# Fitting a small helical binder to a MarR-family regulator

A cysteine sits at the end of a helix in our target, a MarR-family transcriptional regulator, just before the chain turns through a glycine and a proline. Its small, sulfur-bearing side chain makes a useful landmark.

Target sequence: MTDDELDQEAVATLRGAVLRLGRRLRYQTSGDADLSATELAVLGRIGLCGPMAPSALARAEHVKPPSMTKVIESLQERGLVRRDPHPTDGRQCLISRTEAGESFVAKTRAQRTAWLAAHLAELDPVDRQALLAAAPALQRLADLP

Starting binder, 92 residues: SLSKARRKAYRKFRRRSRKHLRKARRELRKALGGSEDDPEVEEILDMMVENQVIQGFIVLLKGGSYKEAVKAIRKTMRQILKNIKNYLYLFQ

Co-folded model of the target and the binder:
């Protein structure tokens, strides 16, 4: 099948399946914690970029500063982040993940992988193998500009 | 004041480290897989590089040498590289 002959119904099915599966994976969280989308995003941003000031987090996540303050306070109360001195701006701190925050993220990743593996095992072997074989192509597709 | 002295020292350290930071930025861009013209990718890279500078500068504030500060920059870069795929799987 050539690129000129893409099946529109199959493309729409792929789009819907990816979105729905992604949503189900995002609902797999560690332990009894029920973090908001913004709380999870903050943990991820710090894991990706390193410690950040609250003002930088607010800009990165497109929320107003008071809203980010509440998110950071919630994460701090749960022991998932801590405040460290900012080296050049005494009015701000750097927000870092604690060891518990790192463990929470690692457990969440493991739970999502386990959930997916269990659901793949319930598929016909042909479908399971096709999906696993397609994983590198999906990764390349997601990485396109 | 002390704050002024620290900001001046920070800018000096950042200038001295520029070659290391540019090299790190290129490696991190490859790991993120984005276009060089993508403003969102460039913003993420700015944050990652700023974190590397901050971690190196903290070493200097604690009495470490420039060589030790550069090691902290490189350690921070390796940690970010290690976690890039985990970040993408976990939150996107």
């Amino acid at each position: 099948m050539t690129d000129d002959e893409l099946d529109q119904e199959a493309v729409a099915t792929l789009r819907g399946a990816v979105l729905r599966l992604g949503r189900r994976l995002r609902y797999q969280t560690s332990g009894d914690a029920d973090l908001s989308a913004t709380e999870l995003a903050v943990l991820g941003r710090i894991g990706l970029c390193g410690p950040m000031a609250p003002s930088a987090l607010a800009r990165a996540e497109h929320v107003k500063p008071p809203s980010m303050t509440k998110v950071i306070e919630s994460l701090q109360e749960r022991g998932l982040v801590r405040r460290d001195p900012h080296p050049t701006d005494g009015r701000q701190c750097l927000i870092s993940r604690t060891e518990a925050g790192e463990s929470f993220v690692a457990k969440t990743r493991a739970q999502r992988t386990a959930w997916l593996a269990a659901h793949l095992a319930e598929l016909d072997p042909v479908d399971r193998q096709a999906l696993l074989a397609a994983a590198p192509a999906l990764q390349r597709l997601a990485d396109l500009p | 004041s002390l704050s002024k002295a620290r900001r001046k020292a920070y800018r000096k350290f950042r200038r001295r480290s520029r070659k290391h930071l540019r090299k790190a930025r290129r490696e991190l861009r490859k790991a993120l897989g984005g276009s060089e013209d993508d403003p969102e990718v460039e913003e993420i890279l700015d944050m990652m590089v700023e974190n590397q500078v901050i971690q190196g500068f903290i070493v200097l504030l604690k009495g470490g040498s420039y060589k030790e500060a550069v090691k902290a920059i490189r350690k921070t870069m390796r940690q970010i590289l290690k976690n890039i795929k985990n970040y993408l799987y976990l939150f996107q």

All structures and binding effects here are computed rather than measured, and they may be mistaken. Each design is compared with the parent sequence, meaning the best binder so far. Replacements are always in the binder.

## Design 1: F57Y/L90V/F91Y

With F57Y/L90V/F91Y, the binder is expected to bind about as tightly as before. Aromatic rings in helix 2 and the tail gain hydroxyls, while a helix 3 leucine shrinks. Neither version has a reliable placement on the target, and the parent sequence stays.

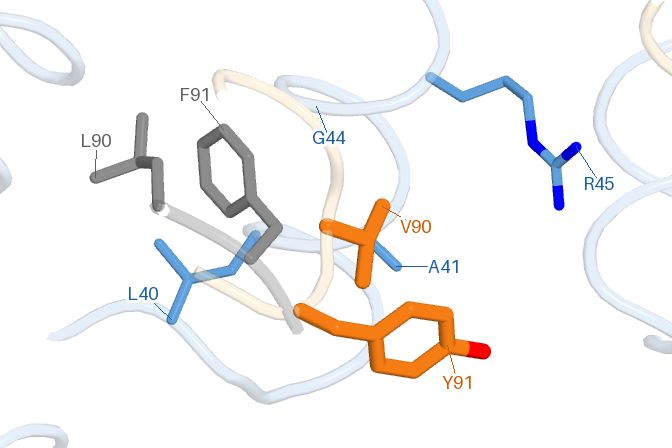
L90V/F91Y near target L40, G44 and R45, with the old binder laid onto the new pose: old side chains gray, new ones orange, target residues blue. These views use one predicted model apiece and draw its polar contacts as dashes; a bond that most other predictions lack is treated as absent in the text.

## Design 2: S3H/N51H

Introduced into the parent sequence, S3H/N51H produces no net change in predicted binding. Histidines replace small polar residues in helices 1 and 2, but the binder's position remains uncertain. Neither is kept.

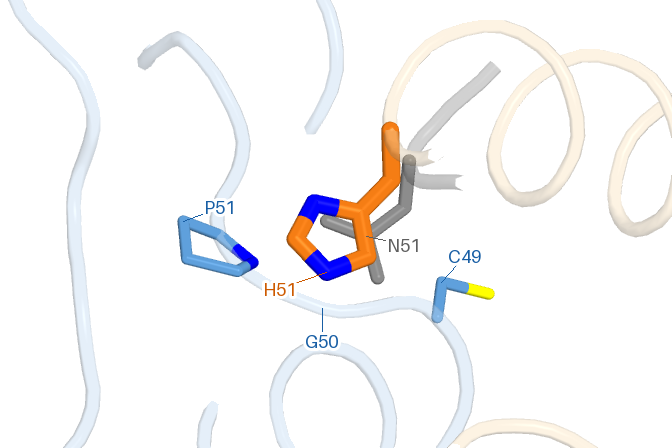
N51H beside target C49, G50 and P51.

## Design 3: L61W/L90I/F91L

As for L61W/L90I/F91L, this variant is modelled to bind more loosely and is dropped. Helix 2 gains bulk, position 90 changes its branching, and the tail loses a ring. Without a dependable pose, contacts cannot explain the loss.

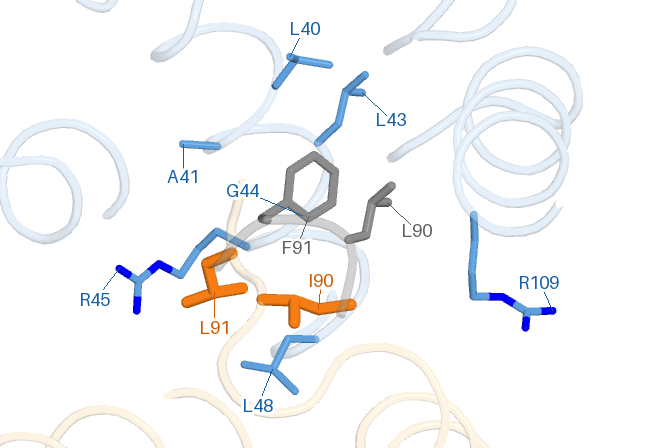
L90I/F91L near target L40, L43, G44 and R109.

## Design 4: G33R/S35I/Y87L

With G33R/S35I/Y87L, the binder is expected to bind less tightly, so the parent sequence stands. Larger residues might restrict the binder's loop, or helix 3 might miss its tyrosine, but no trustworthy pose supports either guess.

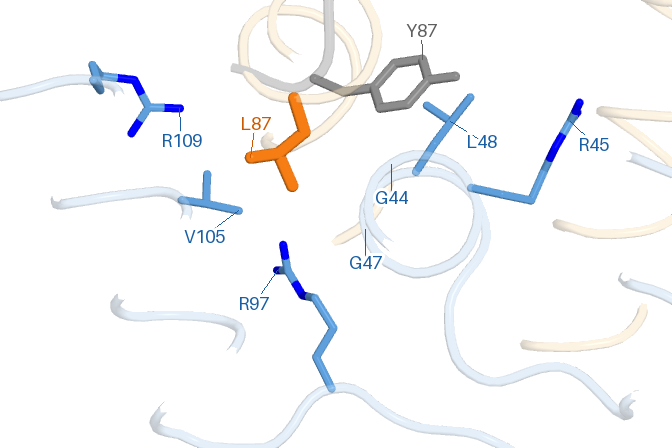
Y87L near target G44, G47 and L48.

## Design 5: S3D/N86E

Introducing S3D/N86E produces a predicted gain in binding, and both replacements are carried forward. The binder now has a well-defined placement. Its D3, in helix 1, hydrogen-bonds to the backbone of target G90, despite the nearby negative charge of target D89. Its E86, in helix 3, rests against target V105. Either replacement, or both, could account for the gain.

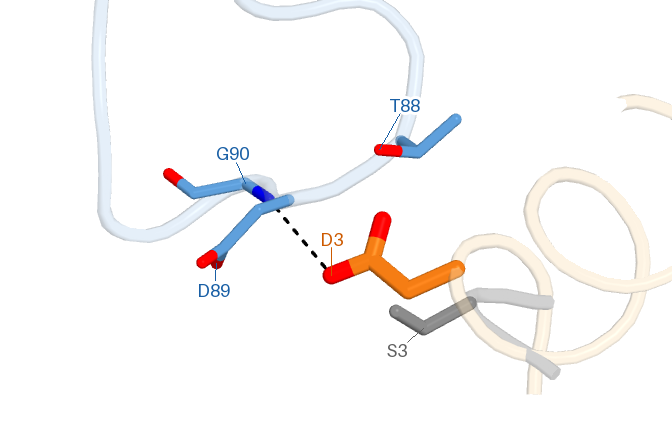
S3D beside target T88, D89 and G90.

## Design 6: R7H/F57I

For R7H/F57I, predicted binding is about level with the parent sequence. Binder H7 preserves arginine's hydrogen bond to the target T88 backbone and also touches target D89. The smaller I57 retains target T88 but loses P87, which binder I58 picks up. Such exchanges may balance out, and the pair is not kept.

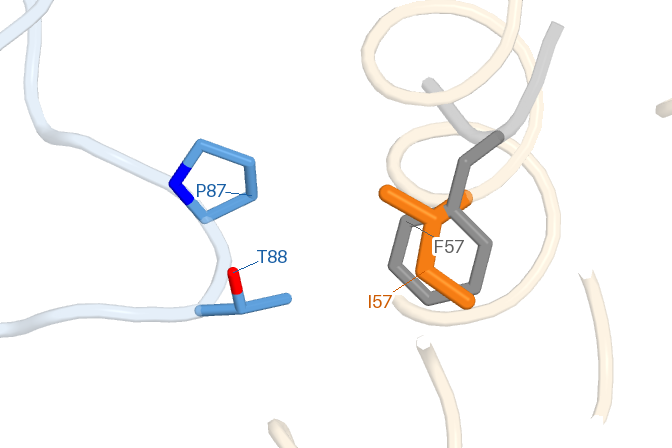
F57I beside target P87 and T88.

## Design 7: E43S

With E43S, the binder is expected to bind about as tightly. Neither side chain makes a lasting target contact from this helix 2 position, which probably explains the indifference. E43 stays.

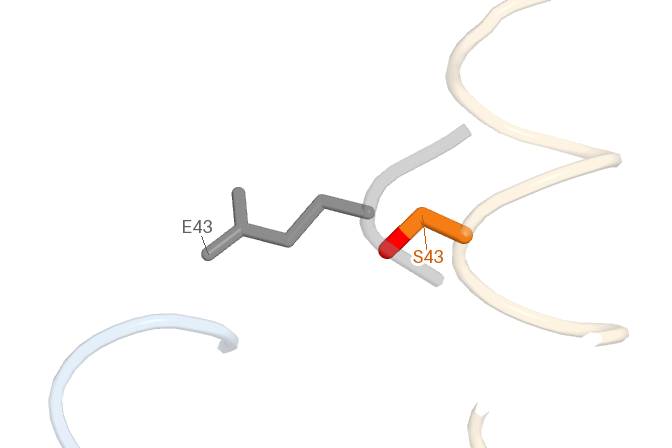
E43S, with no target residue close enough to draw.

## Design 8: Y10F

Placed in the parent sequence, Y10F leaves computed binding essentially unchanged and is not adopted. Either ring lies against target T88, so the hydroxyl seems dispensable. Binder R7 loses its hydrogen bond to that threonine's backbone at no evident cost.

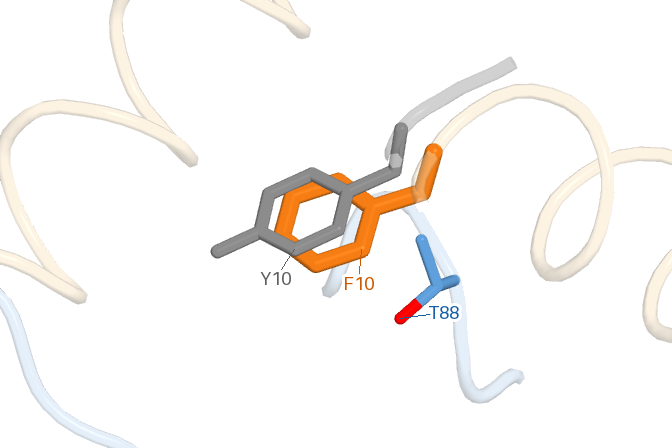
Y10F beside target T88.

## Design 9: F57Y

Taken alone, F57Y is predicted to bind much like the parent sequence. Both rings cover target P87 and T88, and the added hydroxyl finds no target partner. Binder R7 again loses its backbone hydrogen bond. F57 stays.

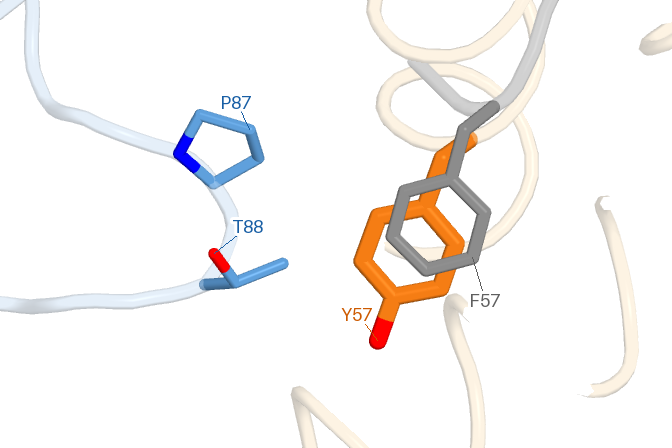
F57Y beside target P87 and T88.

## Design 10: R7S/N83I

With R7S/N83I, the binder is expected to bind far less tightly, and the pair is discarded. Binder R7 and N83 hydrogen-bond to the target backbone at T88 and G47 respectively, whereas the variant cannot be placed reliably. Designs 8 and 9 tolerate losing the R7 bond, so suspicion falls on I83, whose side chain cannot hydrogen-bond. Shortening R7 could also cost packing.

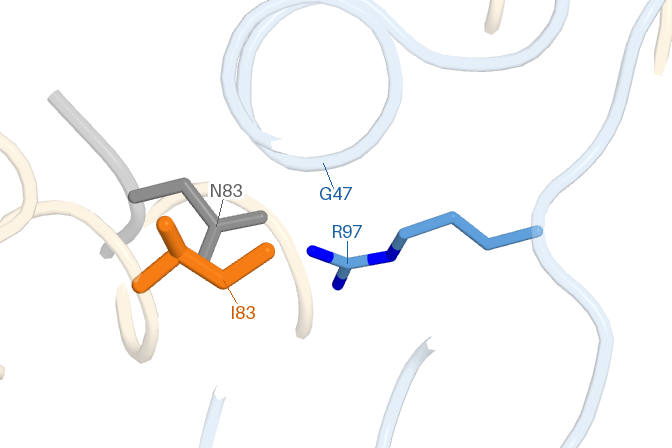
N83I near target G47 and R97.

## Design 11: R6L/N51W/F91S

Introducing R6L/N51W/F91S produces a predicted loss in binding, and none is kept. The pose becomes uncertain. In the parent sequence, R6 only grazes the target, N51 hydrogen-bonds to the target C49 backbone, and F91 nestles against target L40, L43 and G44. Tryptophan may crowd the turn after the cysteine, while serine would leave the nonpolar patch uncovered.

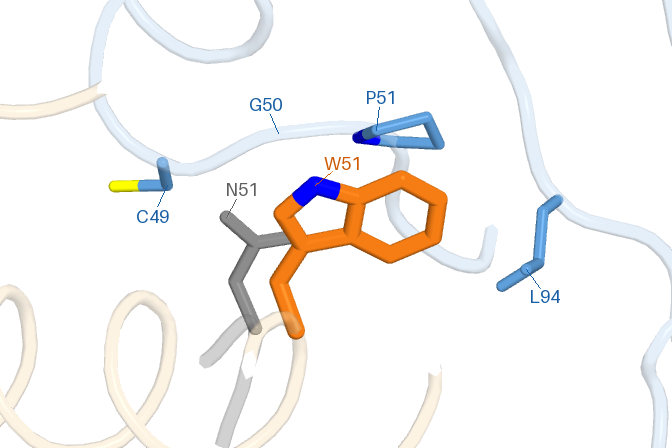
N51W near target C49, G50, P51 and L94.

## Design 12: Y10Q/M47N

As for Y10Q/M47N, the variant is modelled to bind more tightly and becomes the parent sequence. Binder Q10 keeps tyrosine's contact with target T88 and adds a hydrogen bond to it. Binder N47 stays against target C49 and M52 but gives up A60, whose backbone now bonds to binder E43. Binder I44 also meets target R45. Amides may suit these partly polar surroundings, though neither replacement is tested alone.

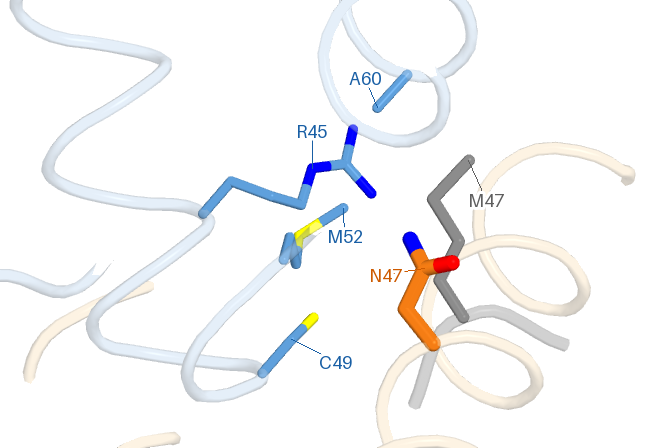
M47N among target R45, C49, M52 and A60.

## Design 13: E43R

With E43R, the binder is expected to bind about as tightly. Arginine forfeits the bond to the target A60 backbone and merely brushes target R59, A60 and H62. That bond apparently contributes little, or small shifts elsewhere compensate. E43 stays.

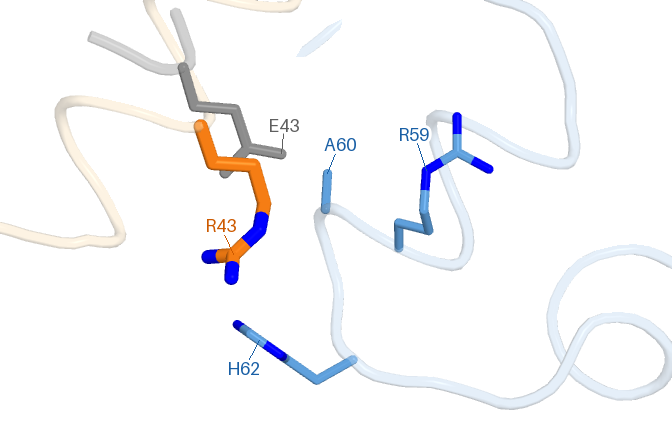
E43R near target R59, A60 and H62.

## Design 14: R6D/Y89W

Introduced into the parent sequence, R6D/Y89W produces a large predicted loss and is rejected. No reliable pose remains. Binder R6 only skims target P87, and binder Y89 has no steady partner, so the old contacts do not explain this result.

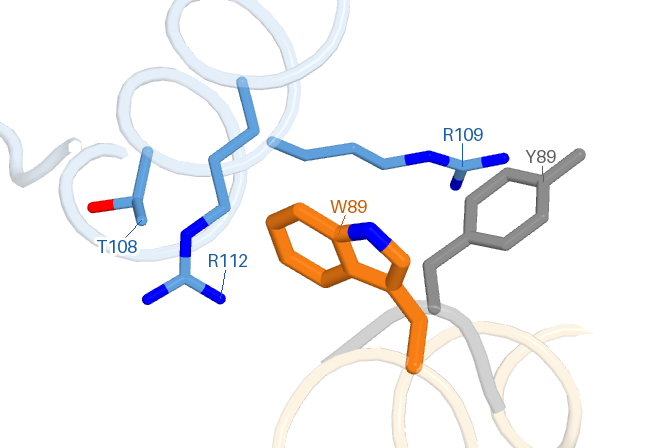
Y89W near target T108, R109 and R112.

## Design 15: I80Q

For I80Q, the prediction is far tighter binding, and the replacement is carried forward. Isoleucine in helix 3 scarcely reaches target L48 and C49, whereas glutamine settles against C49 and hydrogen-bonds to its backbone. Binder N51 shifts its own bond from target C49 to the P51 backbone, and binder N47 gains one to target R45.

A helix end exposes backbone groups that lack their usual partners. Glutamine's long, amide-tipped side chain plausibly satisfies one while letting its neighbours rearrange.

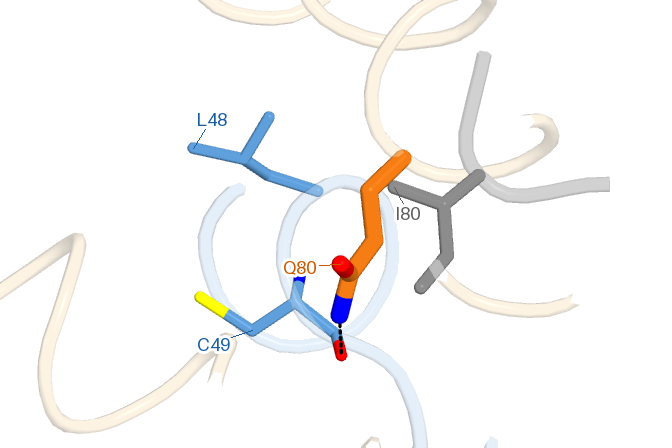
I80Q beside target L48 and C49.

## Design 16: N47D/N51L

With N47D/N51L, the binder is expected to bind far less tightly, so both asparagines stay. Binder D47 forms salt bridges with target R45 and R59, but binder L51 cannot keep the hydrogen bond to the target P51 backbone. Farther away, binder E86 loses its salt bridge to target R97 and its contact with V105. These losses may outweigh the new charge pairs, which must also pay to shed water.

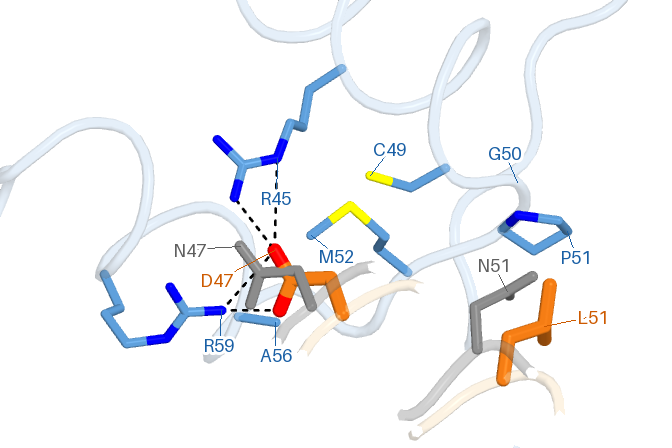
N47D/N51L near target R45, C49, P51 and R59.

## Design 17: Q10S/E43S/Y89E

Introducing Q10S/E43S/Y89E produces a predicted gain, and all three are kept. Binder S43 hydrogen-bonds to target R45, which glutamate only grazed, and binder N83 gains contact with target L48. Meanwhile, binder S10 gives up a hydrogen bond to target T88. Binder E89 loses the bond that tyrosine now makes to target Q139 and lies loosely near target R109 and R112, where its negative charge may help. E43S alone is neutral in design 7, so the credit remains unassigned.

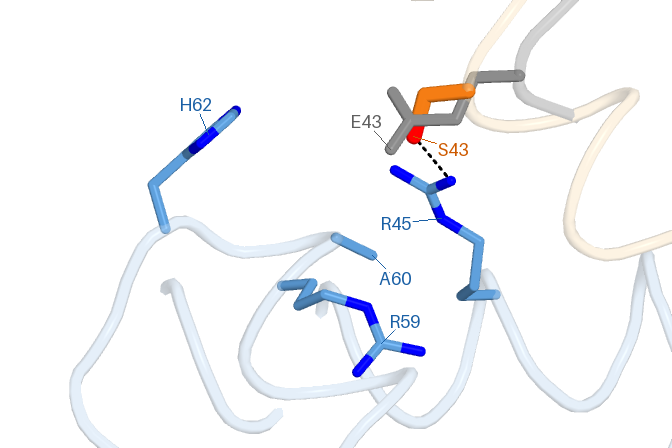
E43S near target R45, R59, A60 and H62.

## The best design overall

Design 17 is predicted to bind far more tightly than the start. It carries S3D/Y10S/E43S/M47N/I80Q/N86E/Y89E.

Final sequence: SLDKARRKASRKFRRRSRKHLRKARRELRKALGGSEDDPEVESILDNMVENQVIQGFIVLLKGGSYKEAVKAIRKTMRQQLKNIKEYLELFQ

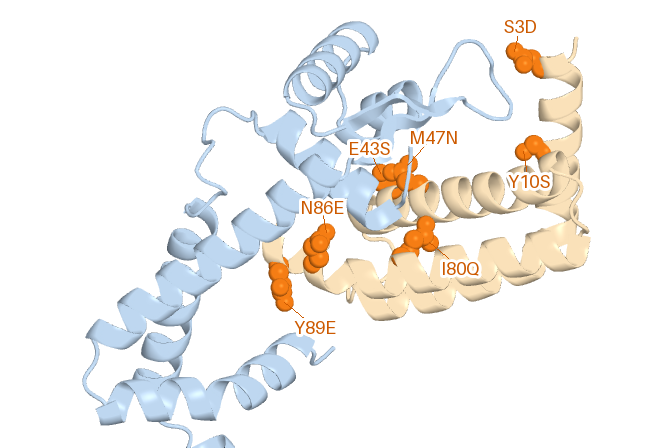
The final complex, with the target pale blue, the binder pale orange, and side chains that differ from the start as orange spheres.

## What this target wants

The predictions favor amides at binder positions 51, 80 and 83, bonding to the target backbone at P51, C49 and G47 respectively. Q80 has the clearest support because it is tested alone.

Around these, the models favor nonpolar packing: binder M48, I84 and Y87 against target L48, binder F91 against target L40 and L43, and binder I54, I58 and L61 against target P87. Target arginines take acidic or polar partners, with binder E40, S43 and N47 meeting R45, and binder E86 pairing with R97 and R109. Binder D3 reaches the target G90 backbone, while positions 10, 43 and 57 tolerate several side chains.

The predictions argue against hydrophobic replacements at binder positions 51 and 83, removing the rings at 87 and 91, and the R6D/Y89W pair, although each warning comes from combined replacements. They also suggest preserving the backbone hydrogen bonds around the target's C49 before seeking extra salt bridges.